# Recognizing MraZ with a helical minibinder

A glutamate projects from a helix of the bacterial transcriptional regulator MraZ and meets both helices of an 82-residue minibinder. Around it lie other charged side chains and a nonpolar surface that extends toward the target's N-terminus.

Target sequence: MVELSEIIPKFYGRFKQTLDDKGRAAIPAKIREIVELMDMKTLMLRLIEKPNATLIRAYPVSYFREKILPMASNFDEETEMGIYKMQSVLAYCHQVRLDNQGRINFPPELLQSAKITKELRYIGMGDFFDIWDAGLYDKFVESGKGEQLQT

Starting binder sequence: SRAMTYIIIISILRTLIDIILTALAYYSEKLDEAEEKGASPGEIERLREKADYKRSKIRLFISMIEKAQELLEEELEKEAKQ

Predicted structure:
């Protein structure tokens, strides 16, 4: 049995977009068409917060249900670490539907937590894509070039 | 072999999907631009129809891959039981 995610083309590339006055942003056409092929115009948005990488990870809902949600189900909610890990996966997820113009209407608290002000970067990551504040993304890329990375 | 034939068909269909998706993304981008600049309703509808056609073709090819994979699995199970 082959899953739909193995048939559908992967998310690739880097794209620039801007928020409008209502906190919405278009999805680049190539990404939007892949999301639409997955059928639902519905995304799961998850906040990722790391020391040098704060971003919104956007999943097709089917991928989230098949790959991400089972991962959270394996954490032991009766332990402090399990509770923390479950929360880091589930507590900062927001399901959104694209509007008729193919735009994401971001929950305001998610934009604030991701420190997104106006300009965005969309980054294809294979089975999902990442949405960054443009300035934070540029810093992230620059810090990788200025520090020795293991090869 | 029949299994090999299905494998080849699936590979071809994946390639075709990728090619058509590139064209679809182009028309979707042109449609966005036309709507933003307030192009005529006729031009907008023409671009929308081209994008819709590409989408329907990709969905058909996905369905064909799903069916070919079912047939491949059946063929491999039959061979394994010999």
């Amino acid at each position: 049995m082959v899953e739909l995610s193995e048939i559908i083309p992967k998310f690739y590339g880097r794209f620039k977009q801007t928020l409008d006055d209502k906190g919405r942003a278009a999805i680049p056409a190539k990404i939007r068409e892949i999301v639409e092929l997955m059928d639902m115009k519905t995304l799961m948005l998850r906040l990722i917060e790391k020391p040098n990488a704060t971003l919104i990870r956007a999943y097709p809902v089917s991928y989230f249900r098949e790959k991400i949600l089972p991962m959270a189900s394996n954490f032991d909610e009766e332990t402090e670490m399990g509770i923390y890990k479950m929360q880091s996966v589930l507590a900062y997820c927001h399901q959104v539907r694209l509007d008729n113009q193919g735009r994401i209407n971001f929950p305001p608290e998610l934009l604030q937590s991701a420190k997104i002000t106006k300009e965005l970067r969309y980054i294809g990551m294979g089975d999902f894509f990442d949405i960054w504040d443009a300035g934070l993304y540029d810093k992230f890329v620059e810090s990788g070039k200025g520090e020795q990375l293991q090869t | 072999s029949r299994a090999m034939t299905y494998i080849i068909i699936i590979s071809i269909l994946r390639t075709l999907i990728d090619i058509i998706l590139t064209a679809l993304a182009y028309y979707s981008e042109k449609l966005d631009e036309a709507e933003e600049k307030g192009a005529s309703p006729g031009e907008i509808e023409r671009l929308r129809e081209k994008a819709d056609y590409k989408r329907s073709k990709i969905r058909l090819f996905i369905s064909m891959i799903e069916k070919a994979q079912e047939l491949l699995e059946e063929e491999l199970e039959k061979e394994a039981k010999q």

The structures and binding effects described here are a prediction model's presumably sensible estimates, and none has been measured.

That glutamate, Glu33, touches Leu24 and Ser28 on the binder's first helix and Arg55 on its second. The second helix then continues past the target's Leu37, Ile7 and Val2. Each design is made from, and compared with, the baseline, meaning the best design so far.

## The nonpolar surface and its borders

Arg59Lys and Glu66His change the second helix, where Arg59 grazes the target's Glu36 and Leu37, and Glu66 its Leu4 and Ile7. Predicted affinity is essentially unchanged, and the starting design remains the baseline. His66 rests against Ile7, while Lys59 finds no lasting partner. The edits may each be neutral, or they may cancel.

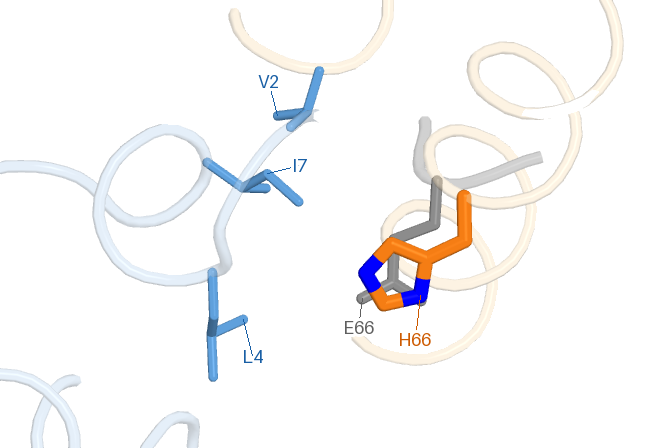
Glu66His near Val2, Leu4 and Ile7, with the old side chain in gray, the new one in orange and target residues in blue. Each close-up shows one of several predicted models, with close polar atoms joined by dashes; only those that persist from model to model count as bonds in the text.

Leu21Met alters a first-helix residue that lies against the target's Pro9 and Ile34. The edit is predicted to be tolerated, without clear gain, and is not kept. Methionine retains both contacts and reaches the target's Leu37, but the cost of ordering its flexible chain may offset the added packing.

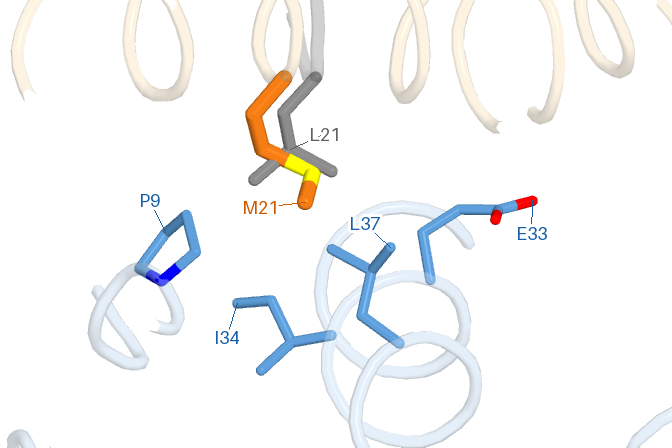
Leu21Met among target residues Pro9, Glu33, Ile34 and Leu37.

One turn along, Ala25Val enlarges a side chain that touches the target's Lys30. This design outperforms the baseline in silico and takes its place. Valine still meets Lys30, probably covering more of its hydrocarbon stem. Elsewhere, the binder's Ser28 gains a hydrogen bond to target Arg32, and its Arg55 gains contact with target Glu36.

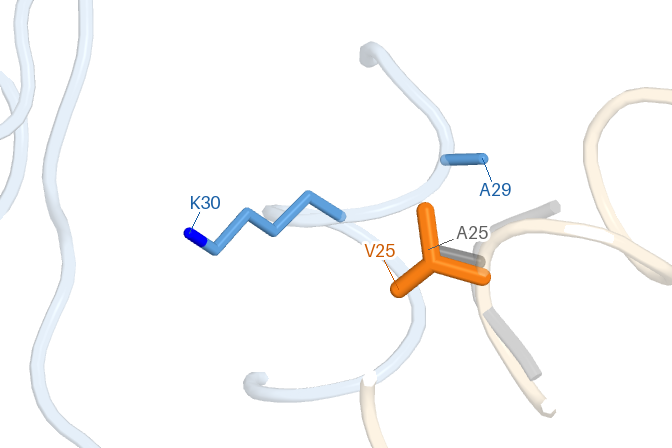
Ala25Val beside target residues Ala29 and Lys30.

Leu21Lys puts a charged side chain where leucine meets the target's Pro9 and Ile34. Predicted binding is much weaker, and the binder can no longer be placed reliably. The likely reason is that lysine's amino group would have to shed water to sit among these nonpolar residues.

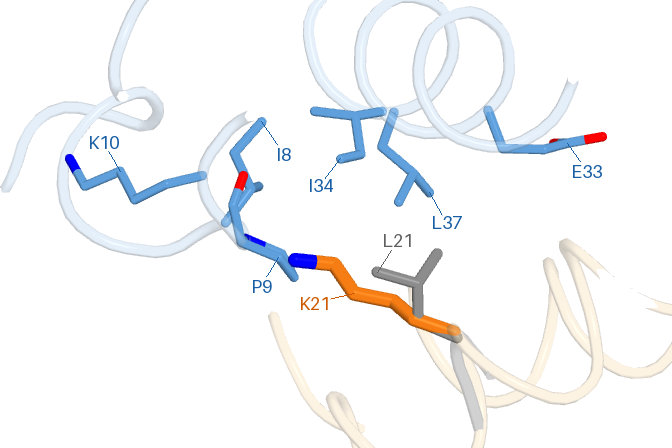
Leu21Lys overlaid on the earlier pose, near target residues Pro9, Glu33, Ile34 and Leu37.

## The charged face around Arg32 and Glu33

Arg55Ile replaces the second-helix arginine that forms a salt bridge with the target's Glu33 and leans on its Glu36. Predicted affinity decreases sharply. No dependable arrangement of the complex emerges, plausibly because a short, uncharged side chain cannot pair with Glu33.

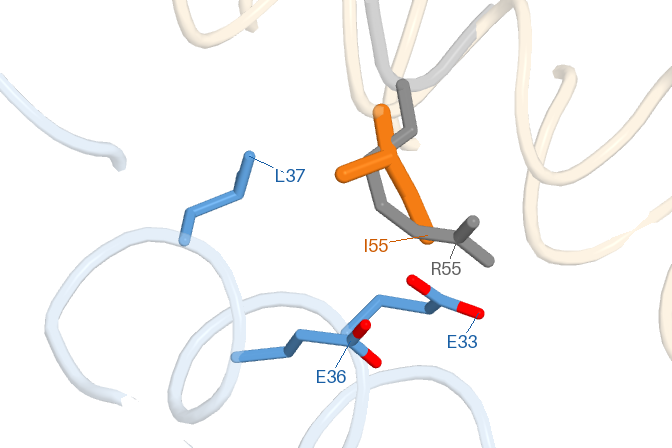
Arg55Ile overlaid on the earlier pose, with target residues Glu33, Glu36 and Leu37.

Ser28Lys and Glu29Pro come together in the first helix. Ser28 hydrogen-bonds to the target's Arg32 and Glu33, whereas Glu29 only brushes the target's Ala29. The pair is predicted to be severely damaging and leaves the binding geometry uncertain. Lysine may crowd a close polar contact and proline may distort the helix, but their effects cannot be separated here.

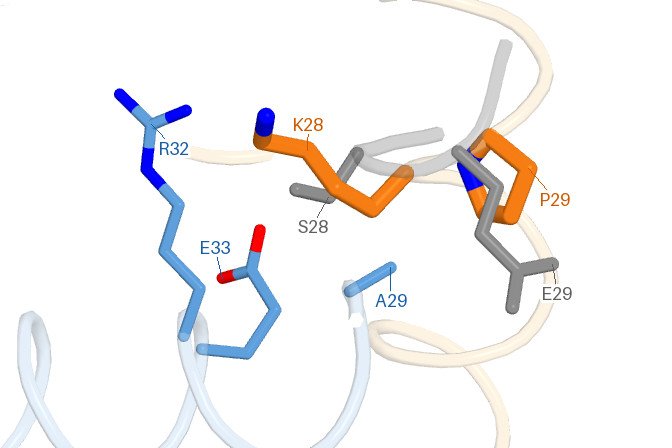
Ser28Lys and Glu29Pro opposite target residues Ala29, Arg32 and Glu33.

Asp32Glu adds a methylene to the first-helix acid that pairs with the target's Arg32. The design underperforms in silico. Its salt bridge survives, although the binder's Arg55 loses touch with target Glu36. Charge alone seems insufficient, and the longer chain may hold the same partner in a less favorable geometry.

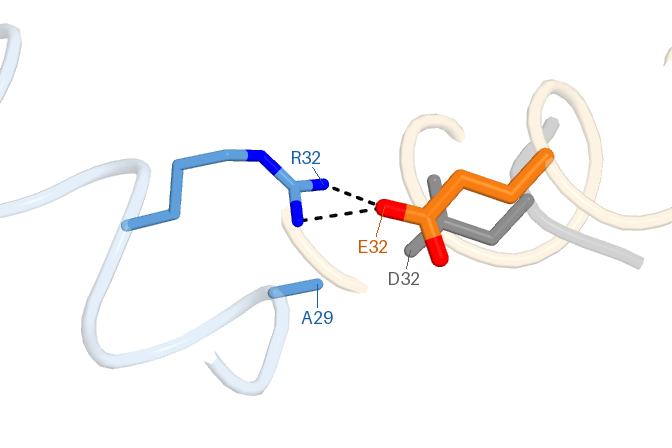
Asp32Glu with target residues Ala29 and Arg32.

## The target's N-terminal segment

Ile62Trp introduces an indole ring where the second helix contacts the target's Ile7 and Ile8. The edit is expected to reduce affinity. Tryptophan keeps both partners, while the binder's Arg55 trades contact with target Glu36 for Leu37. The contacts offer no clear explanation, though the bulky ring may nudge the helix aside.

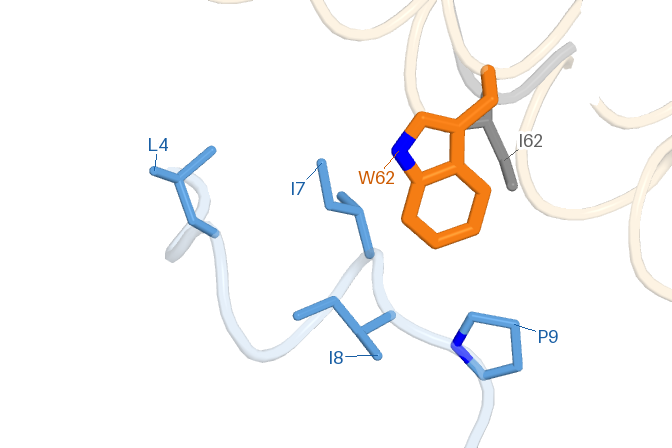
Ile62Trp beside target residues Leu4, Ile7, Ile8 and Pro9.

Farther along that helix, Glu66Phe and Gln69Tyr replace residues that touch the target's Ile7 and Val2, respectively. Predicted binding is stronger, and both edits join Val25 in the baseline. Phe66 spreads across the target's Val2, Glu3, Leu4 and Ile7, and Tyr69 stays with Val2. The binder's Ser28 loses its hydrogen bond to target Arg32. Broader cover of this largely nonpolar segment probably explains the gain, although neither edit can be credited alone.

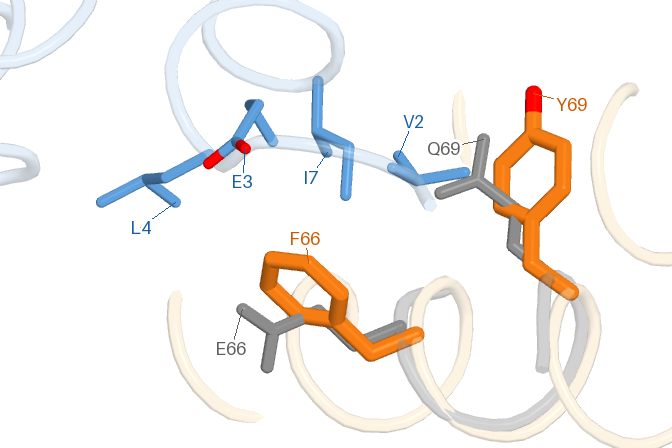
Glu66Phe and Gln69Tyr along target residues Val2, Glu3, Leu4 and Ile7.

## Along the binder's first helix

Asp32Tyr exchanges the acidic partner of the target's Arg32 for a neutral ring. Predicted affinity decreases. The salt bridge disappears and tyrosine merely skims the target's Ala26, though the binder's Ser28 regains its bond to Arg32. Taken with the glutamate variant, this suggests that the position benefits from both negative charge and short reach.

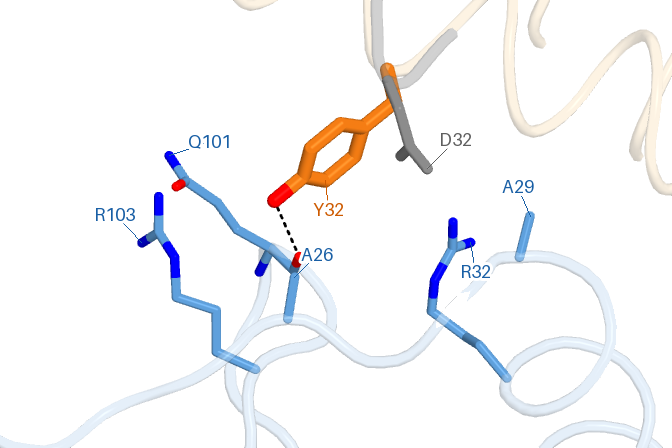
Asp32Tyr near target residues Ala26, Ala29, Arg32, Gln101 and Arg103.

Ser28Lys returns, now with Glu35Val. In the baseline, Ser28 nestles against the target's Glu33 and hydrogen-bonds to it, while Glu35 has no persistent target contact. This design underperforms badly in silico. Lys28 makes a salt bridge with Glu33, Val35 remains unengaged, and a salt bridge between binder Arg59 and target Glu36 is lost. Lysine may be too long for this spot, or valine may weaken the helix. In either case, a new ion pair does not guarantee a better interface.

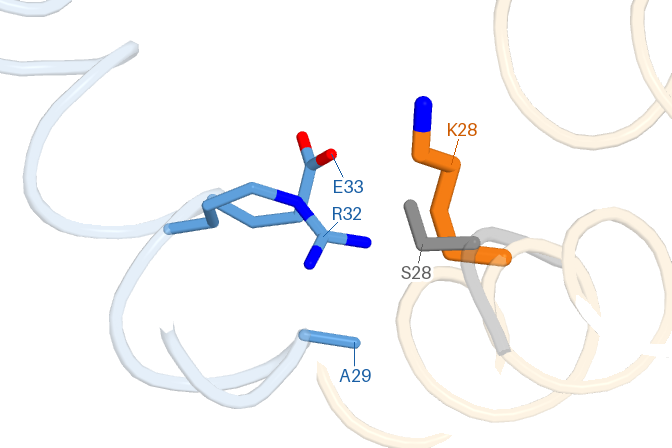
Ser28Lys with target residues Ala29, Arg32 and Glu33.

Asp18His changes a residue in only glancing contact with the target's Pro9. Predicted binding holds about level, so the baseline stands. Histidine settles against Pro9, while the binder's Arg59 parts from target Leu37, perhaps an even exchange.

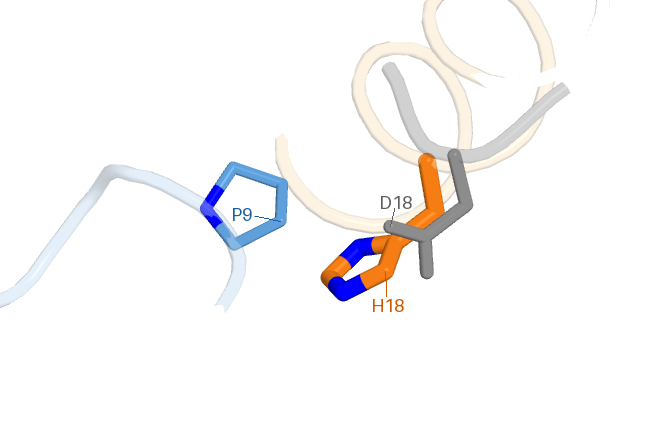
Asp18His beside target residue Pro9.

Ser28Pro, made alone, substitutes for the serine that hydrogen-bonds to the target's Glu33. It is expected to reduce affinity greatly, and no well-defined complex results. Proline lacks both serine's hydroxyl and the backbone NH that a helix uses. Every replacement tried here is consistent with a preference for a small hydrogen-bonding residue, though only proline is tested in isolation.

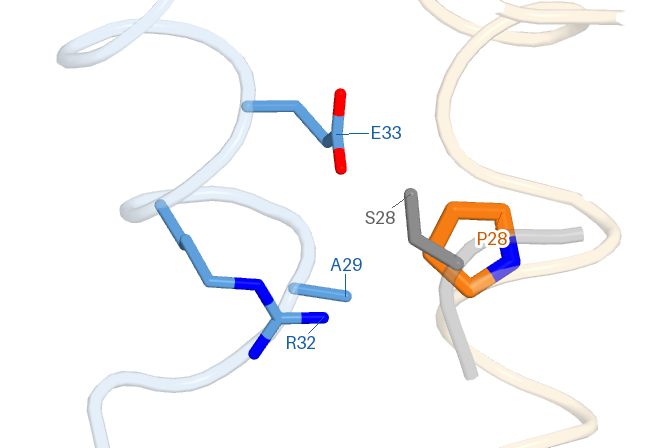
Ser28Pro opposite target residues Ala29, Arg32 and Glu33.

Val25Asp places an acid where valine lies against the target's Lys30. Predicted affinity decreases steeply, leaving the binder's position unresolved. Although aspartate might seem a natural partner for lysine, the alanine and valine results suggest a nonpolar contact with the lysine's stem. A carboxylate there could be costly to bury and could be repelled by the target's nearby Glu33.

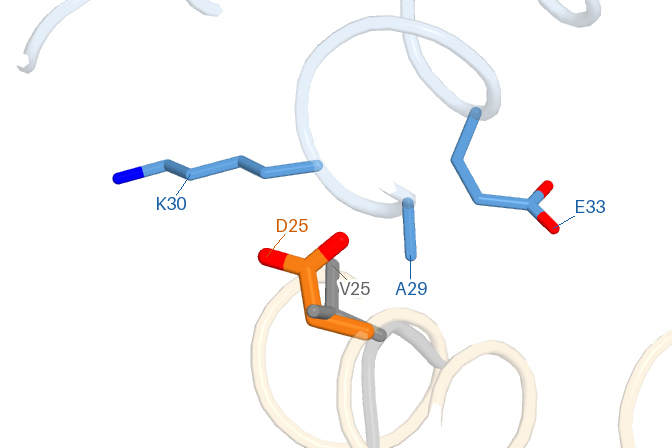
Val25Asp overlaid on the earlier pose, near target residues Ala29, Lys30 and Glu33.

## Both helices around Leu37 and Glu33

Ile58Val trims a carbon from the second-helix residue that touches the target's Leu37. The edit is predicted to be tolerated, with no real advantage, and is not carried forward. Valine still reaches Leu37, which suggests that either branched side chain suffices. Meanwhile, binder Val25 gains contact with target Glu33, and binder Ile17 loses contact with target Pro9.

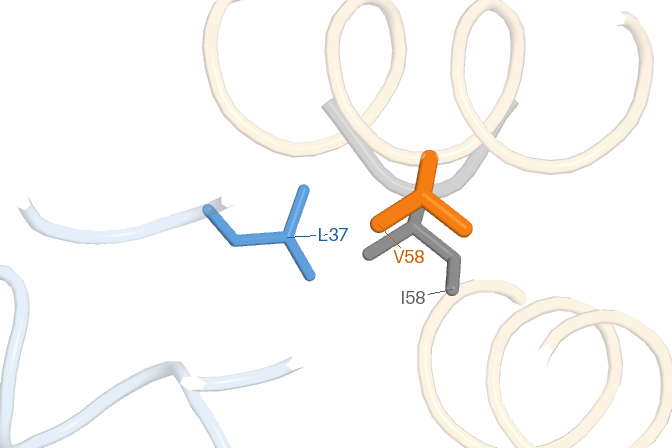
Ile58Val beside target residue Leu37.

Arg14Ala and Leu24Met both fall in the first helix, where Arg14 hydrogen-bonds to the backbone of the target's Glu6 and Leu24 lies along its Glu33. Predicted binding is far weaker. Met24 keeps Glu33 and adds target Leu37, but Ala14 makes no lasting contact, and the binder's Arg59 slips away from Leu37. Loss of the backbone hydrogen bond is a plausible cause, although methionine may contribute.

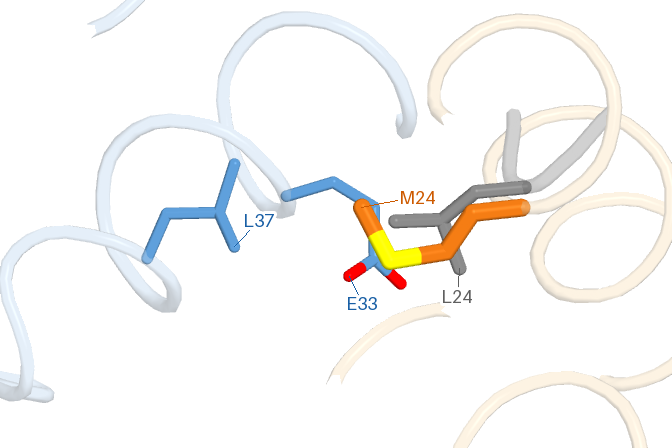
Leu24Met with target residues Glu33 and Leu37.

Arg55Asp reverses the charge of the binder residue that pairs with the target's Glu33. The edit is predicted to be highly damaging, and the complex has no trustworthy geometry. Aspartate would face the target's acidic Glu33 and Glu36, inviting repulsion. Since neutral isoleucine also fares very poorly, the shared cause is probably the loss of a long, positive side chain.

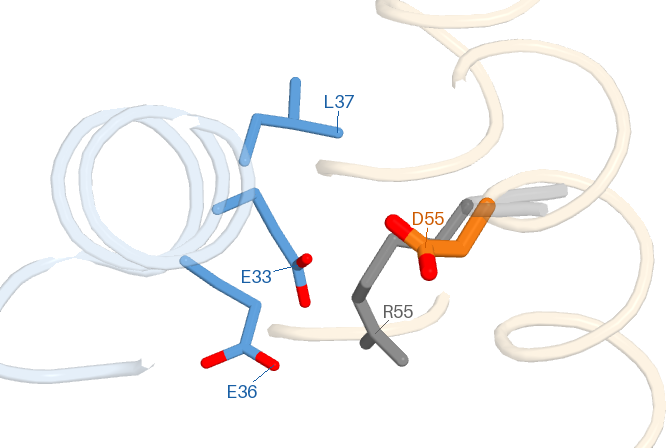
Arg55Asp overlaid on the earlier pose, with target residues Glu33, Glu36 and Leu37.

Leu21Phe brings an aromatic ring to the first-helix position that contacts the target's Pro9 and Ile34. Predicted affinity increases, and the edit is kept. Phenylalanine holds those partners and extends to the target's Lys30, Glu33 and Leu37, while the binder's Arg59 gives up its contact with Leu37. A broad, rigid ring probably fills this space better than leucine, without methionine's flexibility or lysine's charge.

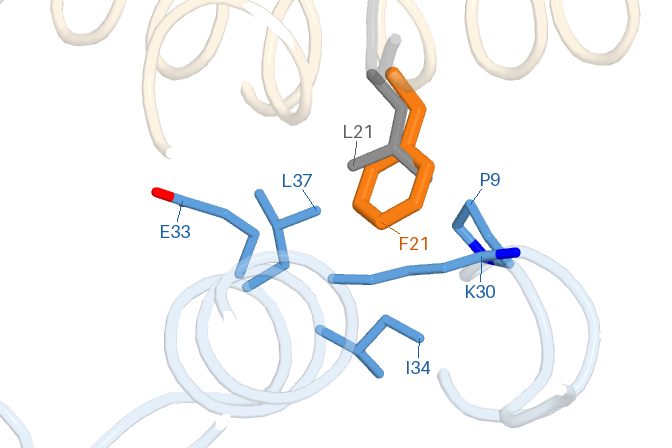
Leu21Phe among target residues Pro9, Lys30, Glu33, Ile34 and Leu37.

## The interface as a whole

The best design combines Leu21Phe, Ala25Val, Glu66Phe and Gln69Tyr, and it outperforms the starting binder in silico by a wide margin, with a confidently predicted interface.

Final binder sequence: SRAMTYIIIISILRTLIDIIFTALVYYSEKLDEAEEKGASPGEIERLREKADYKRSKIRLFISMIFKAYELLEEELEKEAKQ

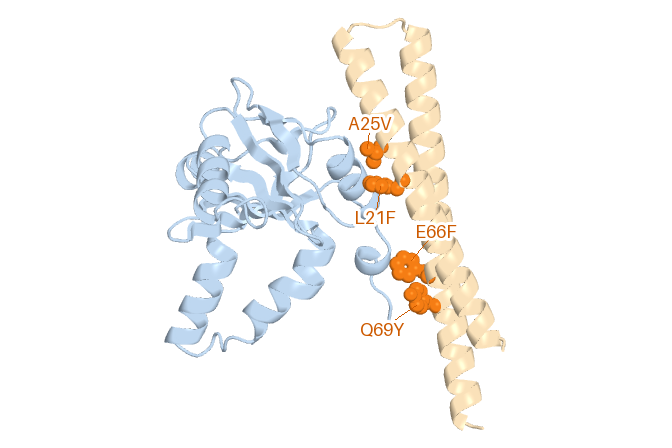
The final complex, with the target in pale blue, the binder in pale orange and side chains that differ from the start as orange spheres.

The predictions favor a binder that covers the target's nonpolar surface with well-fitted side chains. On the first helix, that means phenylalanine at position 21, against the target's Pro9, Ile34 and Leu37, and a compact nonpolar residue such as valine at 25, against its Lys30. On the second, aromatic residues at 66 and 69 are favored as a pair over the target's N-terminal segment. Isoleucine is preferred to tryptophan at 62, and either isoleucine or valine serves at 58.

At the polar contacts, the predictions favor keeping the starting residues: a long, positive Arg55 and a small, hydrogen-bonding Ser28 for the target's Glu33, and a short, acidic Asp32 for its Arg32. The binder's Arg14, which reaches the backbone of target Glu6, also appears worth keeping, though the evidence comes from a paired edit. The changes to avoid, by the same predictions, are charged residues at 21 or 25, proline in this stretch of the first helix, longer side chains at 32 and probably 28, and loss of the positive charge at 55.